The target is a helix-turn-helix domain-containing protein from Blautia, possibly a single domain of it.

Target sequence: VYKRQTFHRNFNQYLNDARLNYACHRLENTSDSITNICLDSGFESQRTFNRVFKERYKISPSDYRSTCLKDMLS

Starting nanobody binder, numbered sequentially along the chain: QVQLQESGGGLVQAGGSLRLSCAASGSISSIKNVGWYRQAPGKEREFVAGIRRRRIKVYADSVKGRFTISRDNDTVYLQMNSLKPEDTAVYYCAATPLYLLTTPDAYDYWGQGTQVTVSS

In silico complex, binder last:
Amino acid sequence: VYKRQTFHRNFNQYLNDARLNYACHRLENTSDSITNICLDSGFESQRTFNRVFKERYKISPSDYRSTCLKDMLS
Amino acid sequence: QVQLQESGGGLVQAGGSLRLSCAASGSISSIKNVGWYRQAPGKEREFVAGIRRRRIKVYADSVKGRFTISRDNDTVYLQMNSLKPEDTAVYYCAATPLYLLTTPDAYDYWGQGTQVTVSS
């Protein structure tokens, strides 16, 4: 159980990194909806997407997008 | 392509402050993500803080409220306040064209490191 949990956590972390990298690219470079970005990134649900995103970036996907836009316009 | 050089490390008493700098040369304008990592003897390299462009900033829980990351053009800074002996480590800056800030496997470019020693 311990080894299986550690393996699944490491694999899930790796997979979520790839998903988040893709999602962030879409958030910055398109006006696509958060819902579509979530699905296209491979997350099972928007709740999971928002949780994982906030854990990594400490802000929501929508706040990430608006912050990036503010940086680009400054 | 991108070359990174840390500076500002040294010896400081507990409770003191240091400011680290990460100067970059080469094609830095295409590299938006810069992070600070640290490694104490016998421990794994761990994330300290990261910045994307100027406003997206992430901190490790162990340094939140004490350290501040910032960026001025091609130089990224780490202001370290209220330093503790457990902050003793070699500090590395790193850069990536990717969007990930907290995973060292995502960083393509690394500096040589600067020693920070916090004495009690």

All structures and binding effects described here are computed, and none has been measured.

What does Arg55→Pro do in the binder's CDR2? The arginine lies against the target's Thr67, Lys70 and Asp71. It forms a salt bridge and a backbone hydrogen bond with Asp71, and hydrogen-bonds to Ser74 and the Lys70 backbone.

The change is predicted to be strongly deleterious relative to the starting design, and no reliable bound structure emerges. Proline stiffens the backbone and has no amide hydrogen to donate, so it may disrupt the way this loop meets the target's Asp71.

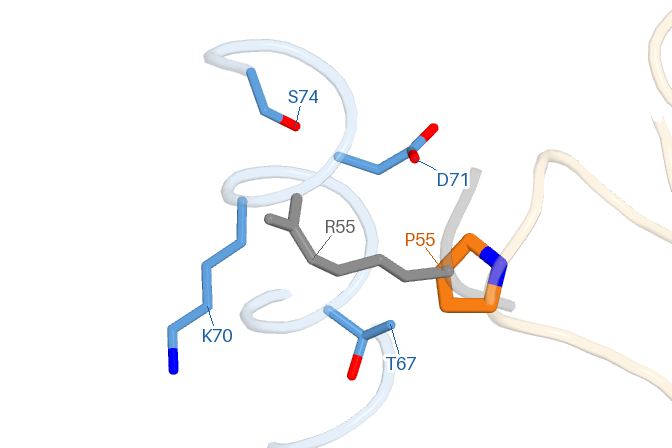
Arg55→Pro near target Thr67, Lys70, Asp71 and Ser74, with the old side chain gray, the new one orange and target residues blue. The close-ups each come from a single predicted structure, whose polar contacts are dashed; the text goes by what most predictions agree on, which may be fewer bonds.

How does the binder respond to Arg53→Met together with Ile56→Val? In CDR2, Arg53 forms a salt bridge with the target's Glu28 and rests on its Asp71 and Met72, while Ile56 packs against the target's Tyr64 and Thr67.

The pair is computed to be unfavorable. Val56 keeps the isoleucine's partners, but Met53 touches only Asp71, and the binder's Arg55 loses its bond to the target's Lys70 backbone. The missing salt bridge is a plausible cause, though the trial cannot separate the two changes.

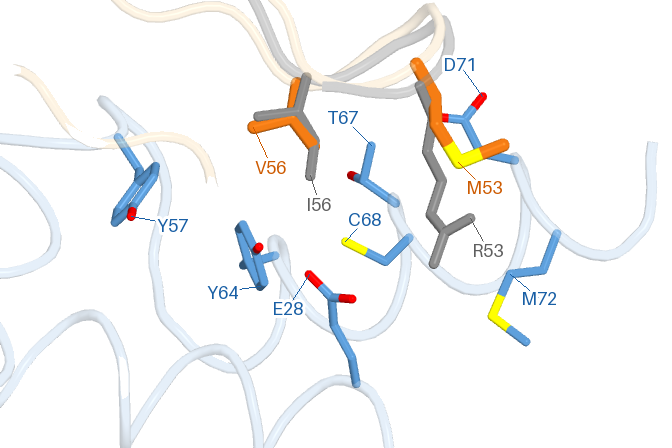
Arg53→Met and Ile56→Val near target Glu28, Tyr64, Thr67, Asp71 and Met72.

What follows from Tyr99→His in CDR3? The tyrosine packs against the target's Asn21, Cys24, His25 and Glu28, hydrogen-bonds to His25 and Asn29, and makes backbone hydrogen bonds with Asn21 and Tyr57.

Histidine is predicted to weaken binding, and its placement on the target is uncertain. It is aromatic and polar but shorter, so it probably cannot span the same surface and reach the same partners.

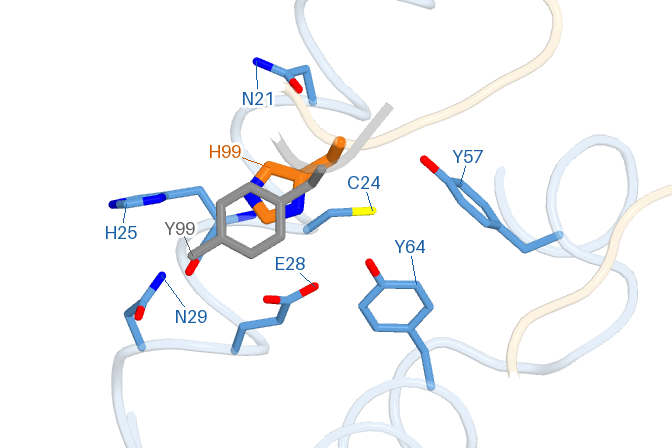
Tyr99→His near target Asn21, Cys24, His25, Glu28 and Asn29.

What happens with Arg53→Leu alone? The binder's arginine here pairs with the target's Glu28 and leans on Asp71 and Met72.

The change is predicted to be deleterious, with no dependable model of the complex. Leucine, like methionine, is uncharged, which suggests that a site between two acidic target residues prefers a positive side chain.

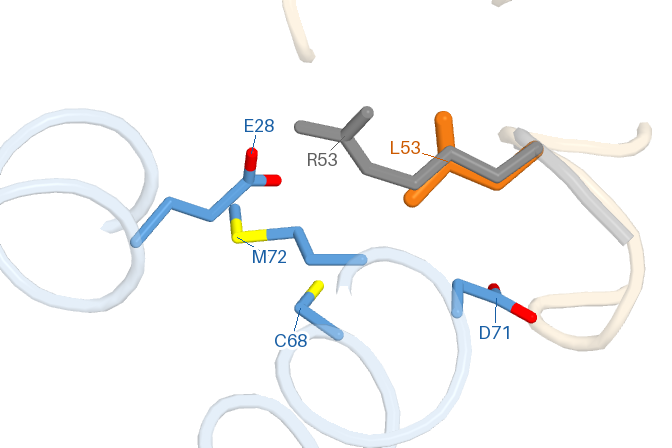
Arg53→Leu near target Glu28, Cys68, Asp71 and Met72.

How does Leu100→Met fare in CDR3? The leucine sits against the target's Asp17 and Asn21.

Methionine is computed to be unfavorable, and the binder finds no convincing position on the target. Both side chains are hydrophobic, so leucine's compact, branched shape may be what suits this patch of helix.

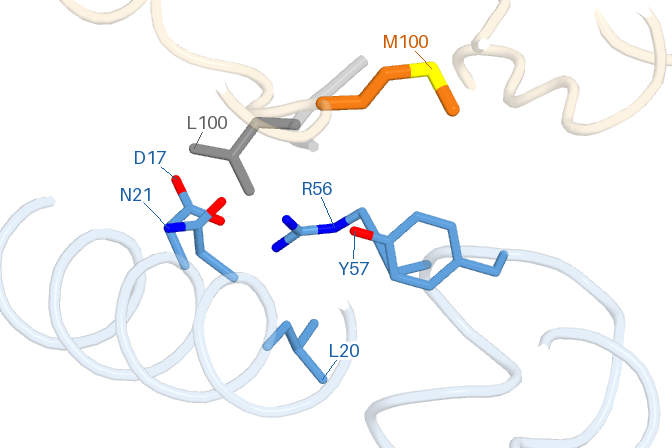
Leu100→Met near target Asp17, Leu20 and Asn21.

What comes of combining Asn33→Thr in CDR1 with Pro104→Leu in CDR3? Neither original residue is in steady contact with the target.

Together they are predicted to strengthen binding, and this design becomes the current lead. The new residues make no steady contact either. Elsewhere, the binder's Arg53 gains packing on the target's Cys68, and its Val58 on the target's Lys58, while its Arg55 loses contact with the target's Lys70 and Ser74. An indirect effect on loop shape is possible, but neither change can be credited alone.

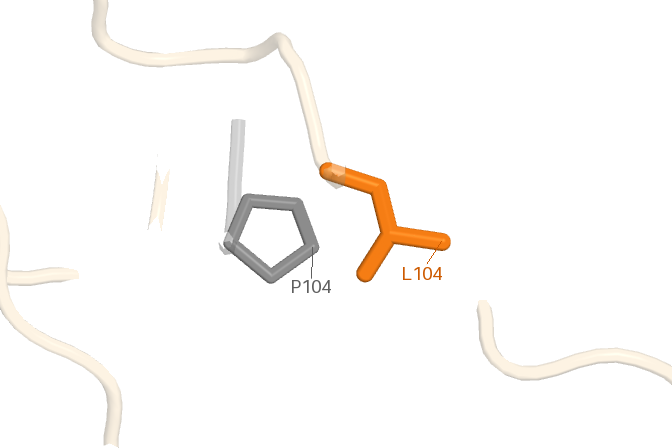
Pro104→Leu, with no target residue close enough to be drawn.

What is the effect of Val58→Asp with Thr103→Tyr? The binder's Val58, in CDR2, packs on the target's Tyr57 and Lys58. Thr103, in CDR3, hydrogen-bonds to the target's Asp17 and Arg56.

This combination is predicted to weaken binding compared with the current lead. Asp58 forms a salt bridge with the target's Lys58 but gives up the packing, and Tyr103 rests on the target's Arg9 and Asp17 without threonine's hydrogen bonds. The new charge pair apparently does not repay these losses.

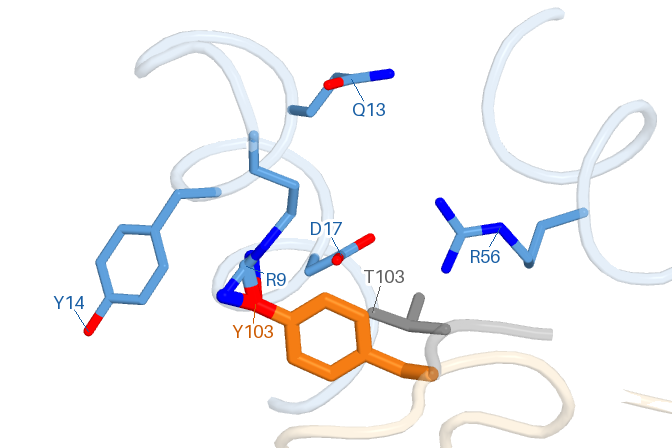
Thr103→Tyr near target Arg9, Asp17 and Arg56.

What do Tyr99→Trp and Leu101→Pro do to CDR3? Tyr99 lies along the target's Cys24, His25 and Glu28, with hydrogen bonds to His25 and Asn29 among others. Leu101 packs on the target's Tyr57.

The pair is computed to be highly unfavorable, and no trustworthy complex results. Tryptophan is bulkier than tyrosine and lacks its hydroxyl, while proline constrains the loop. Either could be responsible.

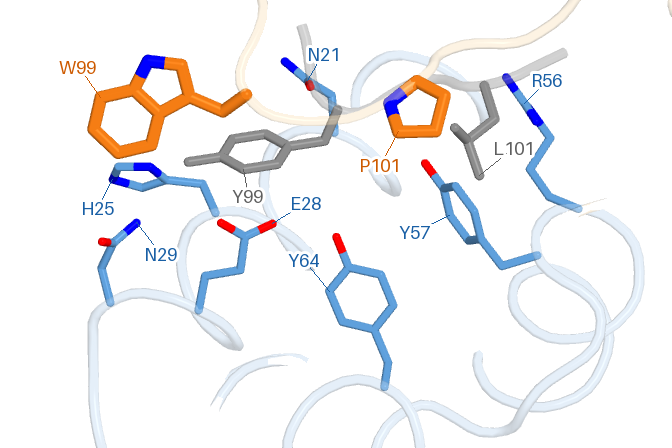
Tyr99→Trp and Leu101→Pro near target Asn21, His25, Glu28, Asn29 and Tyr57.

How does Tyr99→Ile compare with the current lead? It replaces the binder's ring that packs on the target's Cys24, His25 and Glu28 and bonds to His25 and Asn29.

Isoleucine is predicted to weaken binding greatly, leaving the binding mode unresolved. A short, branched hydrocarbon offers neither a flat face nor a polar tip, and this site probably needs both.

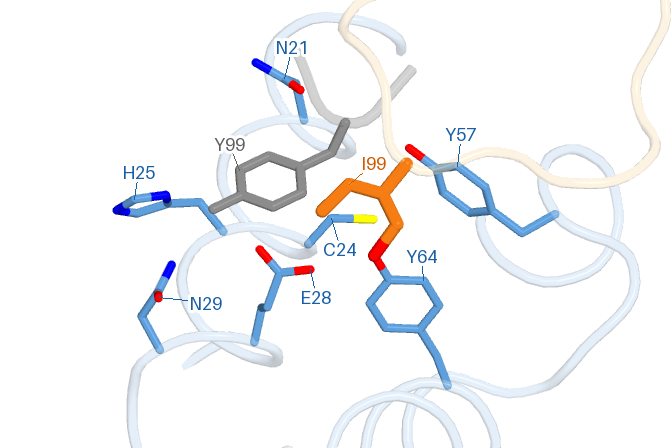
Tyr99→Ile near target Cys24, His25, Glu28 and Asn29.

What happens when Leu100→Lys puts a positive charge in CDR3? The leucine packs against the target's Asp17 and Asn21.

The change is predicted to be severely deleterious, and the binder cannot be placed with confidence. Lysine could in principle pair with Asp17, but like methionine it is long and unbranched. A close fit seems to matter more here than a complementary charge.

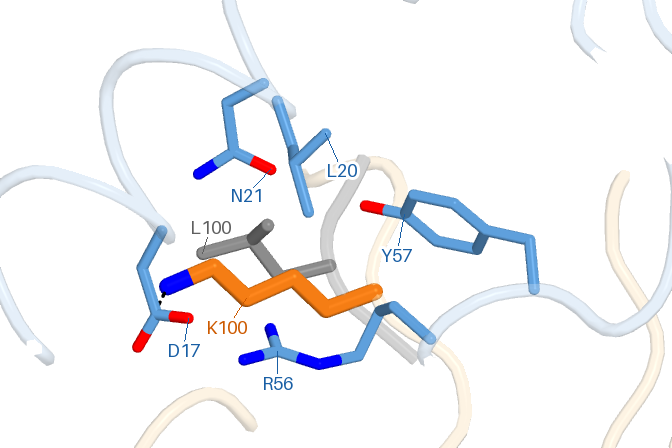
Leu100→Lys near target Asp17, Asn21 and Arg56.

What does Val34→Phe do in CDR1? The valine has no lasting contact with the target.

Phenylalanine is computed to be favorable, and the design carrying it becomes the current lead. Phe34 also makes no lasting contact, although the binder's Thr103 now packs on the target's Asp17. The larger side chain might support the loops from within the nanobody, but the contacts do little to explain the gain.

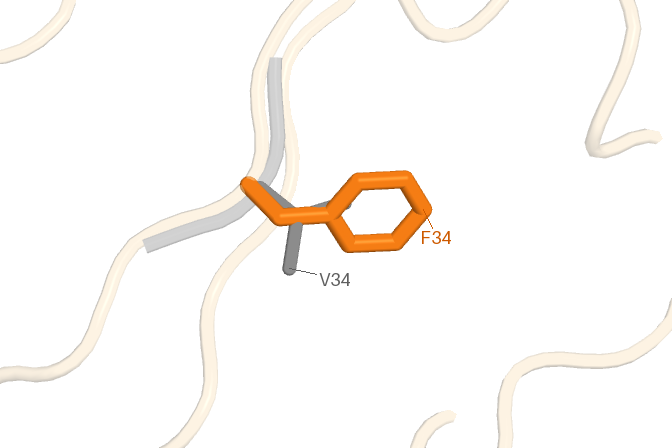
Val34→Phe, with no target residue near enough to be shown.

How do Leu104→Ser and Asp105→Gly play out in CDR3? In the current lead, Leu104 touches the target's Phe7, and Asp105 packs on and forms a salt bridge with the target's Arg9.

A large weakening of binding is predicted. Neither new residue holds on to the target, and the binder's Thr103 no longer packs on the target's Asp17. The lost contacts may be the cause, as may the extra flexibility that glycine gives the loop.

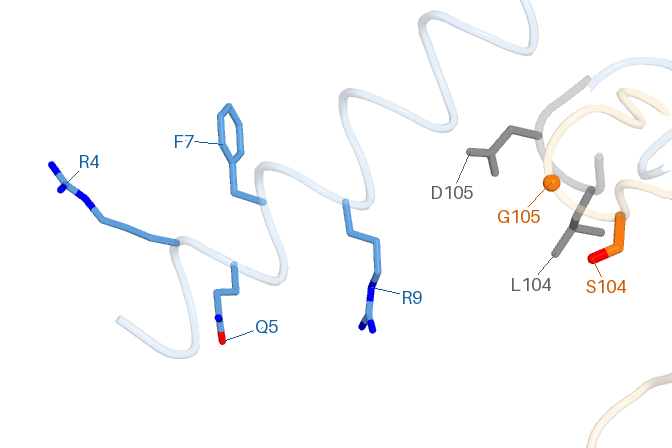
Leu104→Ser and Asp105→Gly near target Phe7 and Arg9.

What results from Ile56→Leu with Leu100→Phe? The binder's Ile56 packs on the target's Tyr64, Thr67 and Cys68, and its Leu100 on the target's Asp17 and Asn21.

These changes are computed to be very unfavorable. Leu56 keeps only Tyr64, and Phe100 leaves leucine's partners and merely grazes the target's Arg56 and Tyr57. The binder's Arg55 also comes off the target's Thr67, and its Thr103 loses the hydrogen bond to the target's Asp17. Both sites appear sensitive to shape, though the share of each change is unknown.

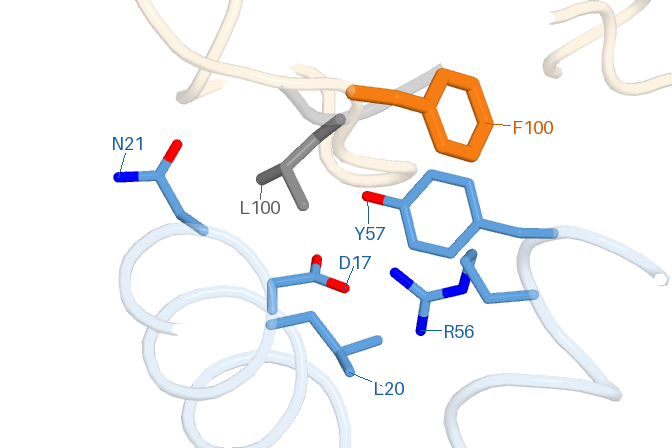
Leu100→Phe near target Asp17, Asn21, Arg56 and Tyr57.

What does Tyr99→Ile do now that the binder carries Phe34? The tyrosine still packs on the target's Cys24, His25 and Glu28 and bonds to His25 and Asn29.

Once again it is predicted to be strongly deleterious, with no credible bound arrangement. Phe34 does not appear to make the ring and hydroxyl any less necessary.

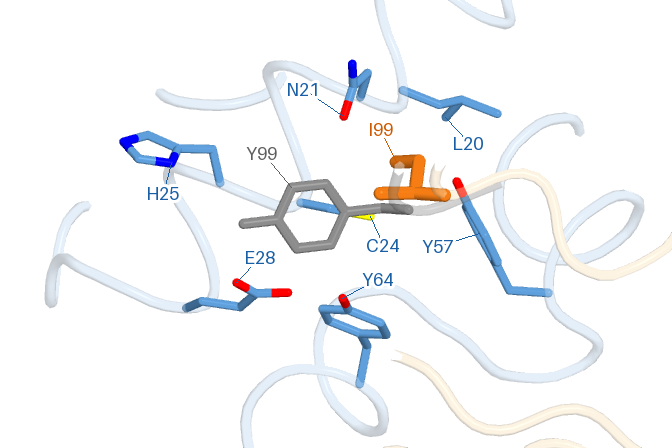
Tyr99→Ile near target Asn21, Cys24, His25 and Glu28.

How does the binder fare with Tyr99→Met and Leu101→Phe? Tyr99 covers the target's helix around Cys24 and His25, while Leu101 rests on the target's Tyr57.

The pair is predicted to weaken binding sharply, and the modelled complex is unreliable. Methionine lacks tyrosine's ring and hydroxyl, which could be enough to explain this, so little can be concluded about Phe101.

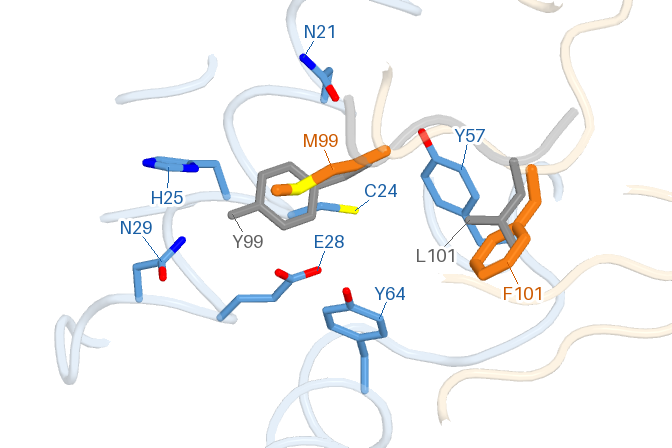
Tyr99→Met and Leu101→Phe near target Cys24, His25, Asn29 and Tyr57.

What is the effect of Thr103→Asp with Tyr107→His in CDR3? Thr103 hydrogen-bonds to the target's Asp17 and Arg56 and packs on Asp17. Tyr107 has no steady partner on the target.

The result is computed to be strongly unfavorable. Asp103 only brushes the target's Arg9, and His107 makes no steady contact. The binder's Val58 and Leu101 also lose their packing on the target's Lys58 and Tyr57, respectively. Repulsion between Asp103 and the target's Asp17 is plausible, although His107 may contribute.

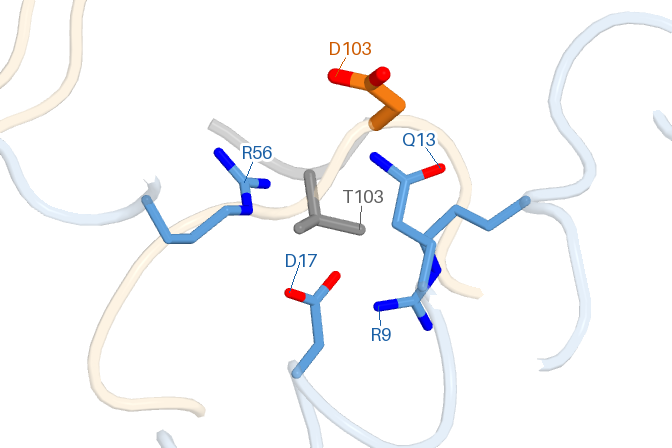
Thr103→Asp near target Arg9, Asp17 and Arg56.

What about Tyr99→Arg? The binder's tyrosine lies against the target's Cys24, His25 and acidic Glu28, and bonds to His25 and Asn29.

Arginine is predicted to be highly deleterious and yields no settled binding geometry. It has length and hydrogen-bond donors, but its flexible, charged side chain probably cannot reproduce the fit of a rigid ring with a terminal hydroxyl.

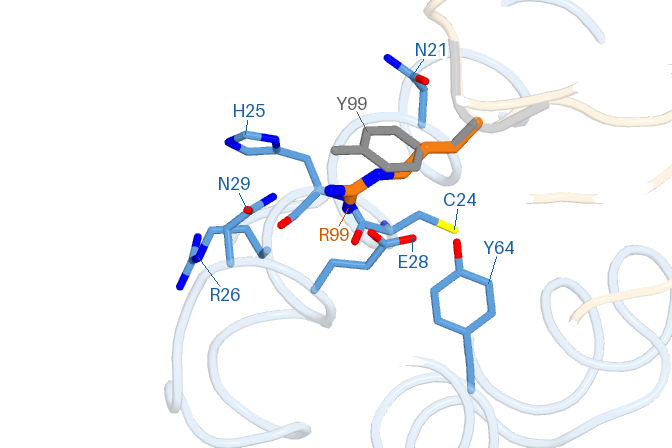
Tyr99→Arg, laid onto the earlier design's pose, near target Cys24, His25, Glu28 and Asn29.

What does Thr103→Asn do by itself? The binder's threonine packs on the target's Asp17 and hydrogen-bonds to both Asp17 and Arg56.

Asparagine is predicted to weaken binding. It keeps a hydrogen bond to Asp17 and adds one to the target's Arg9, but loses the Arg56 bond and the packing. Every replacement tried here gives up Arg56, suggesting that threonine's small size and hydroxyl suit the space between Asp17 and Arg56.

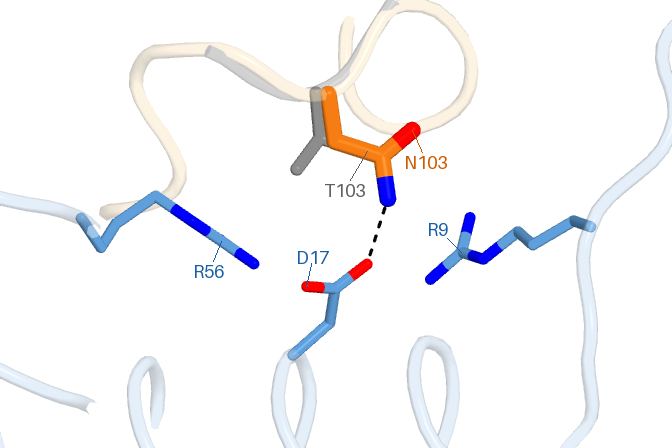
Thr103→Asn near target Arg9, Asp17 and Arg56.

How do Arg55→Ser in CDR2 and Pro97→Thr in CDR3 work out? In the current lead, Arg55 packs on the target's Thr67 and Asp71, bonds to the Lys70 backbone, and holds Asp71 through a salt bridge and a backbone hydrogen bond. Pro97 makes no steady contact.

The pair is predicted to be beneficial and is carried forward. Ser55 keeps the backbone bond and adds a side-chain hydrogen bond to Asp71, while Thr97 has no steady partner. Either change may supply the gain. Still, the salt bridge appears dispensable, which fits the idea that proline's earlier cost came from its backbone.

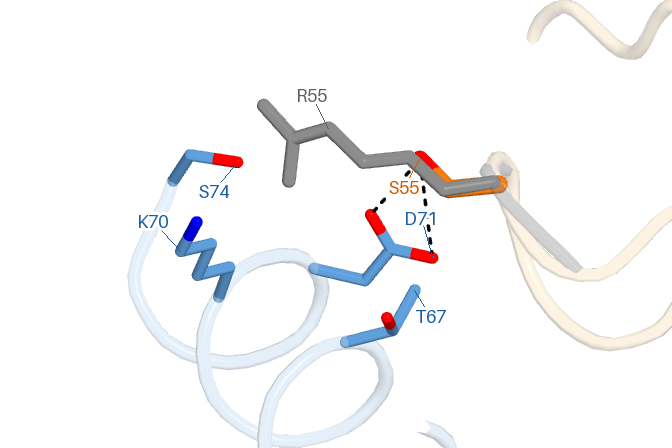
Arg55→Ser near target Thr67, Lys70, Asp71 and Ser74.

The best design overall carries Asn33→Thr, Val34→Phe, Arg55→Ser, Pro97→Thr and Pro104→Leu. It is predicted to bind far more strongly than the starting design, and its interface is modelled with confidence.

Its sequence is: QVQLQESGGGLVQAGGSLRLSCAASGSISSIKTFGWYRQAPGKEREFVAGIRRRSIKVYADSVKGRFTISRDNDTVYLQMNSLKPEDTAVYYCAATTLYLLTTLDAYDYWGQGTQVTVSS

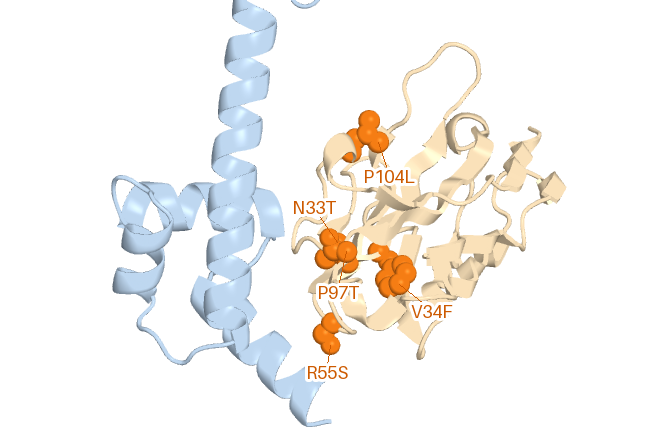
The whole final complex, with the target pale blue, the binder pale orange and side chains that differ from the start as orange spheres.

In the binder's CDR3, the predictions favor tyrosine at 99, packed along the target's Cys24, His25 and Glu28 and bonded to His25 and Asn29. They favor leucine at 100 against the target's Asp17 and Asn21, and threonine at 103 between the target's Asp17 and Arg56. Leucine at 101 covers the target's Tyr57, though it was never changed alone.

In CDR2, the favored design presents Arg52 and Arg53 to the target's Glu28. Its Arg54 and Ser55 hydrogen-bond to the target's Asp71, with the backbone playing a part. Branched hydrophobic residues complete the surface, with Ile56 on the target's Tyr64, Thr67 and Cys68, and Val58 on the target's Tyr57 and Lys58.

The predictions argue against replacing the binder's Tyr99, Leu100 or Thr103, removing the charge at 53, placing proline at 55, or trimming 104 and 105 together. They also discourage giving up packing and hydrogen bonds for a new charge pair. Every computed gain includes a change at a position with no steady target contact, so the favored approach is to keep the anchors and vary the loop residues around them.